Student: The target is the HutD protein from Myroides: MKVRIIERIQVKPSIWSGGKTYEYCIYPPEGSYSDRQFVLRISSATIESVPSTFTKFEGFRRYLVMLDNTLQINHNKEDKEYKQDSMFVFNSSDDITSFSQGTDFNLMLAHSIQDEVVELRVFPFMTKCNFVFVFALKAMDIRVNKEIFKVEQGDCVVVENPNEVLLDIEMGNRSIVGYLNL

The starting minibinder is: NRKKLTKEEAEKLFRKRIEKQFGEPVEVLSLEAEFEEDENGEEYVMAHVDFEVGGEEIDAVYVFKATEENLR

A model of the two together, with the target as the first chain:
């Protein structure tokens, strides 16, 4: 297995007219968001200009967590609200307009991936999944089996587990966690 | 051909799955579950559940293929 620490301060953001986007990782690594050639993408956006209409496209399930604000949206013509650190799950083809400035966590999974768990979680967990991520909401230690890593707020830990060994993972704080098979 | 997943059926399925993970009773605080279909016609179940174990709340989404084995 391989543990990757993706530090937010080392991620070069893409700047666009309404904000910035930090792409933490994309799988397969040779894939491209603009070409829709990926099965998994972890990103964080800072939205500075509202209202902000989400780009629509086919084939992905999205998990969005506002990190520093309440999310106020119109989702398929229905007004909805999600508290800070609450999960909003939707299809990439949905009609969404956001009225909230702030910073989010965003996970995109291709619909071909249909065996996943995504959680806001504090408890340690065990999994044999070939892919795990932990996105840190606060500075903490994280233990992956016998190894301890220090992470800062906004860092993302990725565990690549191609041999499907048992992973025992403990976070020092509540985190956004996912485990799945790519 | 797919079986419509009721709230009660979804709760039973996810309680069993969650209790297996923790080894103790889980209190389900809210649950939304539905069958979804992807662009290729593949069916899956998406369940968004809030639950409590040991006084701590967990907000979780479980996605799995809608197969006979997963629905039993």
């Amino acid at each position: 297995m391989k543990v990757r620490i993706i530090e937010r301060i080392q991620v070069k953001p893409s700047i666009w007219s309404g904000g910035k986007t930090y792409e933490y990782c994309i799988y397969p690594p040779e894939g491209s968001y603009s070409d829709r050639q990926f099965v998994l993408r972890i990103s964080s956006a800072t939205i500075e200009s509202v209202p902000s209409t989400f780009t629509k496209f086919e084939g992905f399930r999205r998990y969005l967590v506002m990190l520093d604000n309440t999310l106020q949206i119109n989702h398929n013509k229905e007004d909805k609200e999600y508290k800070q650190d609450s999960m909003f799950v939707f299809n990439s083809s949905d009609d969404i307009t956001s009225f909230s400035q702030g910073t989010d966590f965003n996970l995109m999974l291709a619909h071909s991936i249909q065996d996943e768990v995504v959680e806001l979680r504090v408890f340690p967990f065990m999994t044999k999944c070939n892919f795990v991520f932990v996105f840190a909401l606060k500075a903490m230690d994280i233990r992956v089996n016998k190894e301890i890593f220090k992470v800062e707020q906004g860092d993302c830990v990725v565990v690549e587990n191609p041999n499907e060994v048992l992973l025992d993972i403990e976070m020092g704080n509540r985190s956004i966690v996912g485990y799945l098979n790519l | 051909n797919r079986k419509k997943l009721t709230k009660e059926e979804a709760e039973k399925l996810f309680r069993k799955r969650i209790e297996k993970q923790f080894g103790e009773p889980v209190e389900v605080l809210s649950l939304e579950a539905e069958f979804e279909e992807d662009e290729n016609g593949e069916e899956y179940v998406m369940a968004h559940v809030d639950f409590e174990v040991g006084g701590e709340e967990i907000d979780a989404v479980y996605v799995f293929k809608a197969t006979e084995e997963n629905l039993r």

Tutor: All structures and binding outcomes here come from computation, not measurement.

Student: What does F64Y do to the binder?

Tutor: It ranks lower than the starting design, our first reference. Binder Phe64 only grazes target Gln114 and Asp115. The added hydroxyl may be hard to accommodate, but the variant has no reliable pose to show why.

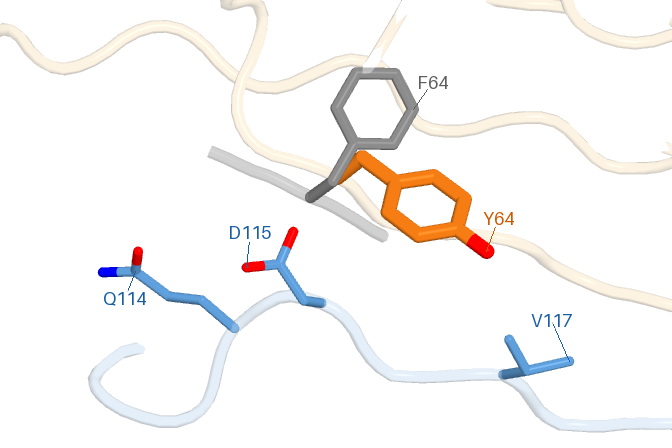
F64Y beside target Gln114, Asp115 and Val117, with the old side chain gray, the new one orange and target residues blue. The close-ups each come from a single predicted structure, whose polar contacts are dashed; the text counts only contacts that most of the models share.

Student: What about D38A+D59I+Y62K?

Tutor: This variant is less likely to bind, by the model. In the reference, binder Asp38 and Asp59 hydrogen-bond to target Gln114 and the Met87 backbone, respectively, while binder Tyr62 rests against target Val117. The new placement is uncertain, and no single edit can be blamed.

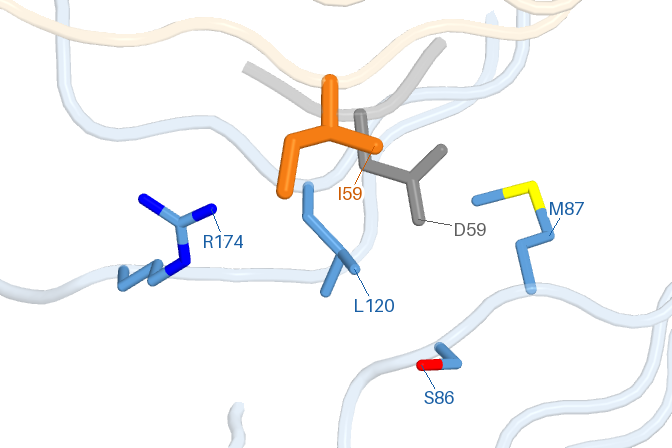
D59I near target Met87 and Leu120.

Student: And E56W?

Tutor: The modelled interaction gets weaker. Binder Glu56 lies against target Val122 and Phe123. Tryptophan may be too bulky there, though its contacts cannot be predicted with confidence.

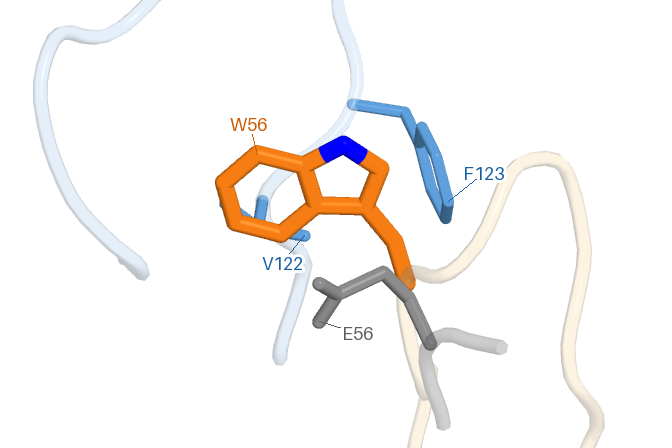
E56W by target Val122 and Phe123, with the variant overlaid on the earlier pose.

Student: Does the charge reversal E39K matter?

Tutor: It is predicted to be tolerated, ranking about level, and the reference stays. Binder loop residue Glu39 only brushes target Gly59 and lysine finds no lasting partner, so there seems little to lose.

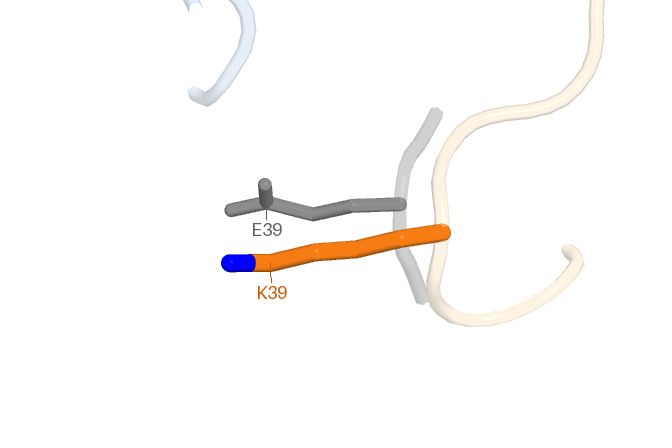
E39K, with the old binder overlaid on the new pose and no target residue near enough to draw.

Student: How does E42Q fare?

Tutor: The modelled interaction gets much stronger, and this becomes the reference. Binder residue 42, on the second strand, skims target Gln114 both before and after, while binder Gln21 gains a hydrogen bond to target Arg121. Shedding a negative charge may help, but the local contacts don't explain so large a gain.

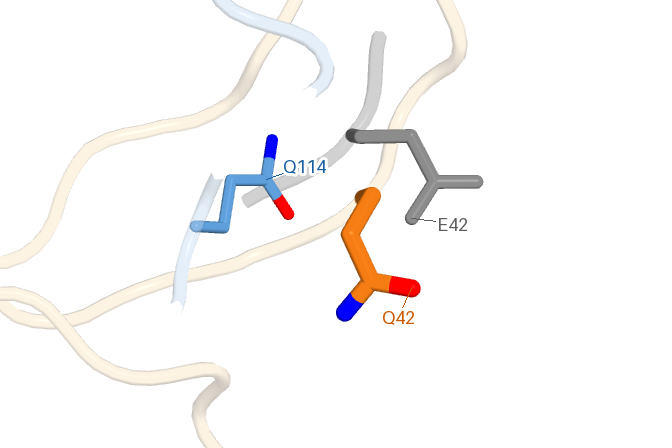
E42Q next to target Gln114.

Student: What happens with F51Y+D59I?

Tutor: The pair is predicted to be advantageous and is carried forward. Binder Phe51 had no stable contact, whereas tyrosine just reaches target Glu119 and Arg121. Binder Ile59 gives up aspartate's contacts with target Met87 but keeps the packing and backbone pairing with target Leu120. A nonpolar side chain plausibly suits that leucine, though either edit could be responsible.

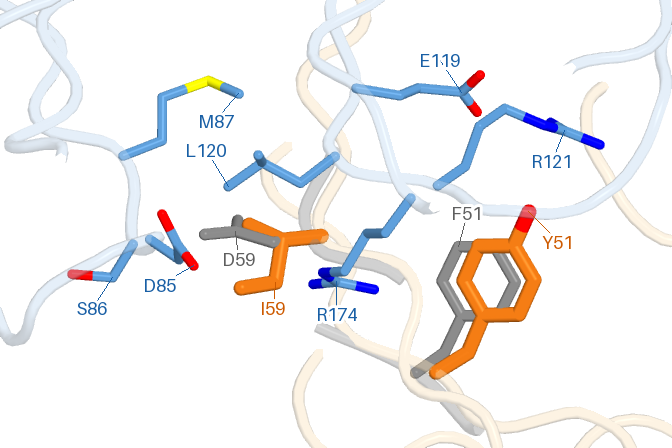
F51Y and D59I among target Met87, Glu119, Leu120 and Arg121.

Student: And E39D+Q42E?

Tutor: That ranks lower. In the current reference, binder Glu39 hydrogen-bonds to target His111, a contact the shorter aspartate loses. Binder residue 42 still grazes target Gln114 but regains its charge. Both changes could contribute.

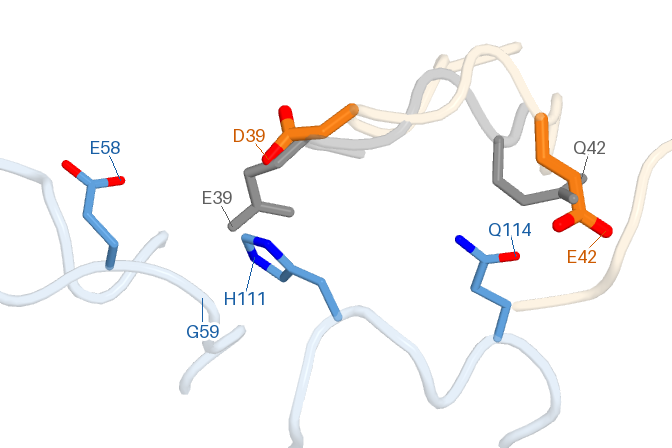
E39D and Q42E with target Gly59, His111 and Gln114.

Student: What comes of Y44E+I59L?

Tutor: It is far less likely to bind, by the model, and has no dependable pose. Binder Tyr44 lay against target Gln114, and binder Ile59 against target Leu120. Glutamate replaces a broad ring with a charge, and leucine favors strands less than isoleucine does, so either might unsettle the fit.

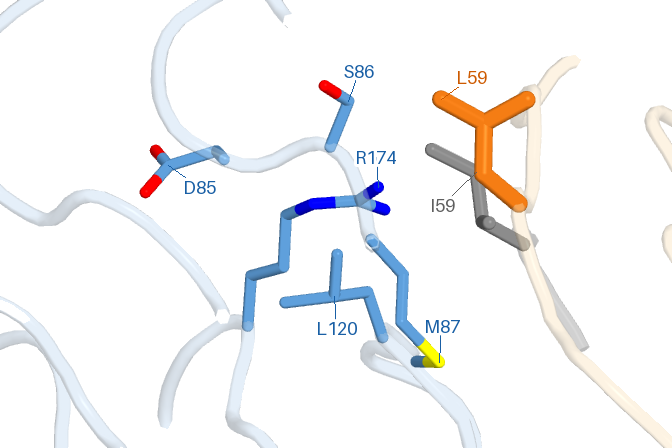
I59L near target Met87 and Leu120, with the variant overlaid on the earlier pose.

Student: How about M46I+V63K+F64I?

Tutor: The ranking is essentially unchanged, so the reference stays. Binder Met46 packed against target Arg61 and Val89, while isoleucine hardly reaches the arginine. Replacing binder Val63 with lysine adds hydrogen bonds to the target backbone at His111 and Ile113, but puts a positive charge near target Arg61. Binder residue 64 remains peripheral. Gains and losses may cancel.

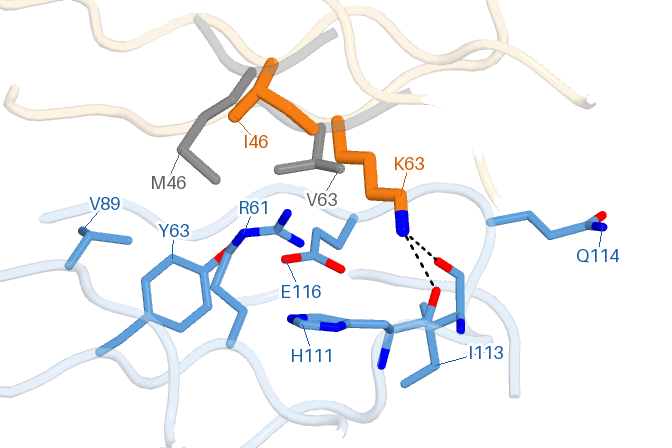
M46I and V63K around target Arg61, Val89, His111 and Ile113.

Student: What does E19K+E27K+F64I give?

Tutor: The model finds it more likely to bind, making it the new reference. Binder positions 19 and 27 have no persistent target contact before or after, and 64 still just skirts target Gln114. Elsewhere, binder Phe22 gains packing against target Pro124, Phe125 and Met126. That broader nonpolar contact may explain the gain, but it can't be traced to one edit.

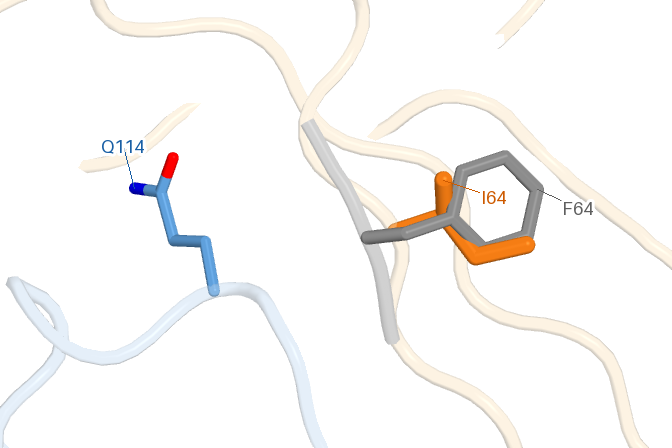
F64I beside target Gln114.

Student: And E57L+V63K?

Tutor: The modelled interaction weakens. Binder residue 57 keeps its hydrogen bond to target Arg174, which uses the binder's backbone. Binder Lys63 again sits close to the like-charged target Arg61, and binder Phe22 loses its added packing. Either of these could matter.

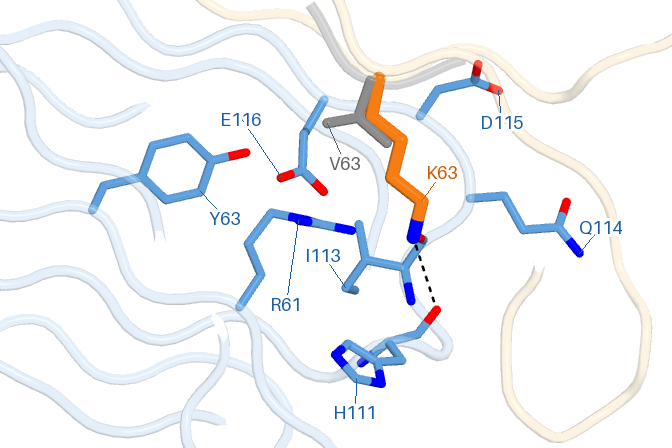
V63K with target Arg61, His111, Ile113 and Glu116.

Student: Where does F22Y+D38A+V63K land?

Tutor: It ranks far lower. Binder Tyr22 hydrogen-bonds to target Arg121, but of phenylalanine's packing partners it keeps only target Phe123. Binder Ala38 loses aspartate's contacts with target His111 and Gln114, and binder Lys63 approaches target Arg61. The binder's hold seems to loosen at both ends of the site.

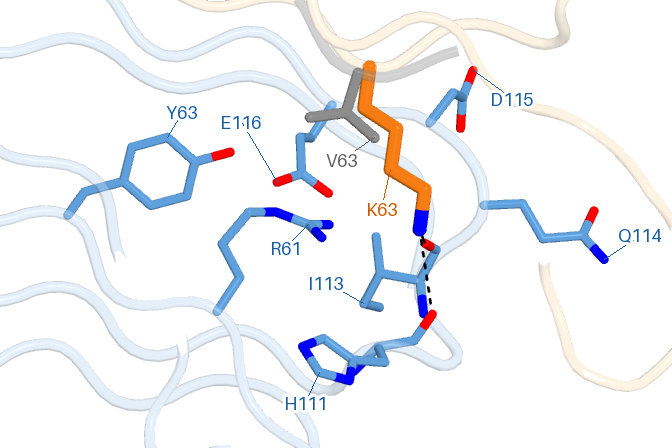
V63K near target Arg61, Gln114 and Glu116.

Student: What about Y62H+V63K?

Tutor: The pair is predicted to be severely damaging. Binder His62 still touches target Val117, as tyrosine did, and binder Lys63 reaches the target backbone at His111 and Ile113. Binder Phe22 again sheds its added packing. This variant alone cannot separate the two edits.

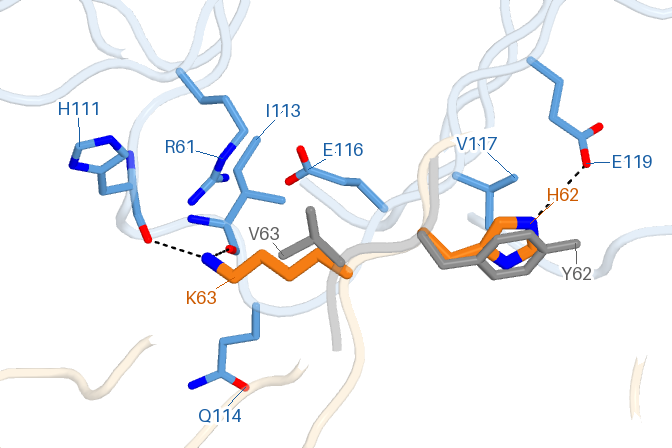
Y62H and V63K alongside target Arg61, Glu116 and Val117.

Student: How does A60G+V63K+E68P do?

Tutor: It ranks below the reference. Binder Ala60 packed against target Glu119, which glycine scarcely touches, and glycine's flexibility may also loosen the strand. Binder Lys63 is near target Arg61, binder residue 68 stays off the interface, and binder Phe22 covers less of the target. The cause isn't isolated.

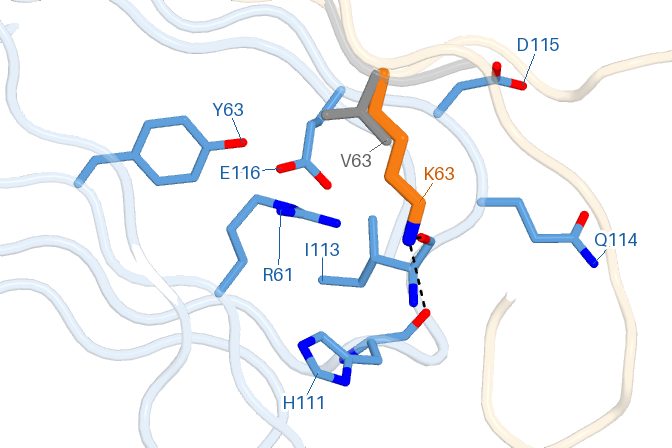
V63K amid target Arg61, Tyr63 and Glu116.

Student: And Y62H on its own?

Tutor: The modelled interaction gets much weaker, so this edit is enough for a large drop without V63K. Contact with target Val117 persists, but binder Phe22 loses target Pro124, Met126 and Asp168. Perhaps the smaller, more polar histidine supports the binding arrangement less well than tyrosine.

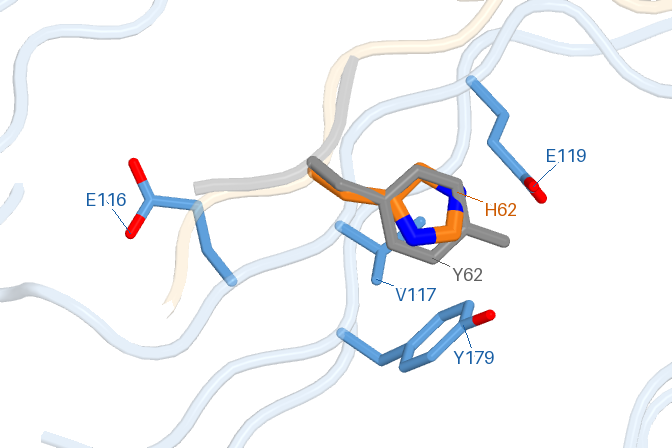
Y62H near target Val117, Glu119 and Tyr179.

Student: What does Y44F do?

Tutor: It is much less likely to bind, by the model. Binder Tyr44 lay against target Arg61 and Gln114, whereas phenylalanine keeps only Gln114, and binder Phe22 also loses packing. Only a hydroxyl is removed, which suggests that this polar patch needs the whole tyrosine.

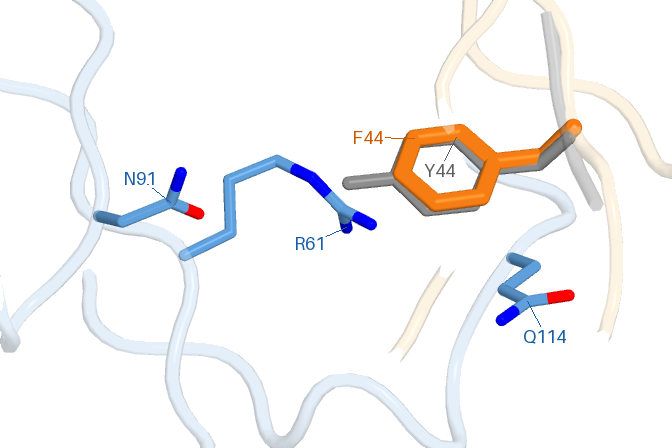
Y44F by target Arg61, Asn91 and Gln114.

Student: Which design is best overall?

Tutor: The one combining E19K+E27K+E42Q+F51Y+D59I+F64I. It ranks far above the start, with a confidently predicted interface: NRKKLTKEEAEKLFRKRIKKQFGEPVKVLSLEAEFEEDENGQEYVMAHVDYEVGGEEIIAVYVIKATEENLR

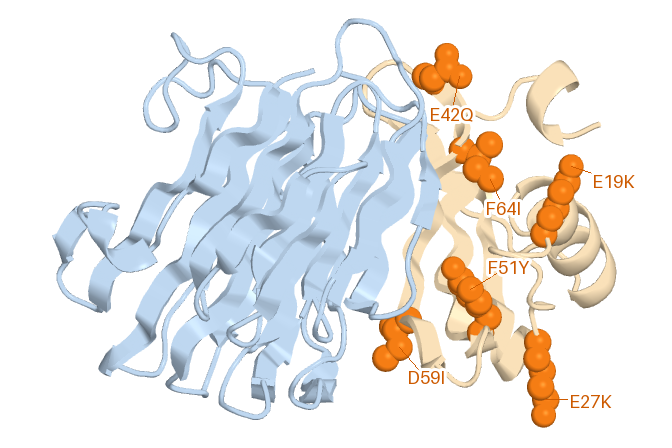
The final complex, with the target pale blue, the binder pale orange and side chains that differ from the start as orange spheres.

Student: So what does this target want from a binder?

Tutor: The predictions favor a strand that pairs with the target's backbone, joining binder Ile59, Val61, Val63 and Lys65 to target Leu120, Val118, Glu116 and Gln114. The branched, nonpolar side chains at binder 59, 61 and 63 supply packing along it.

At one end, the best design spreads binder Phe22 across target Phe123 through Met126, while binder Tyr51 hydrogen-bonds to target Glu119 and Arg121. At the other, binder Asp38 and Glu39 hydrogen-bond to target Gln114 and His111, respectively.

Single edits give the clearest guidance: the model prefers tyrosine at binder 44 and 62 and neutral glutamine at 42, and disfavors tryptophan at 56 and tyrosine at 64. Lysine at binder 63, near target Arg61, also looks worth avoiding, since no variant carrying it ranks higher than its reference, although it never appears alone.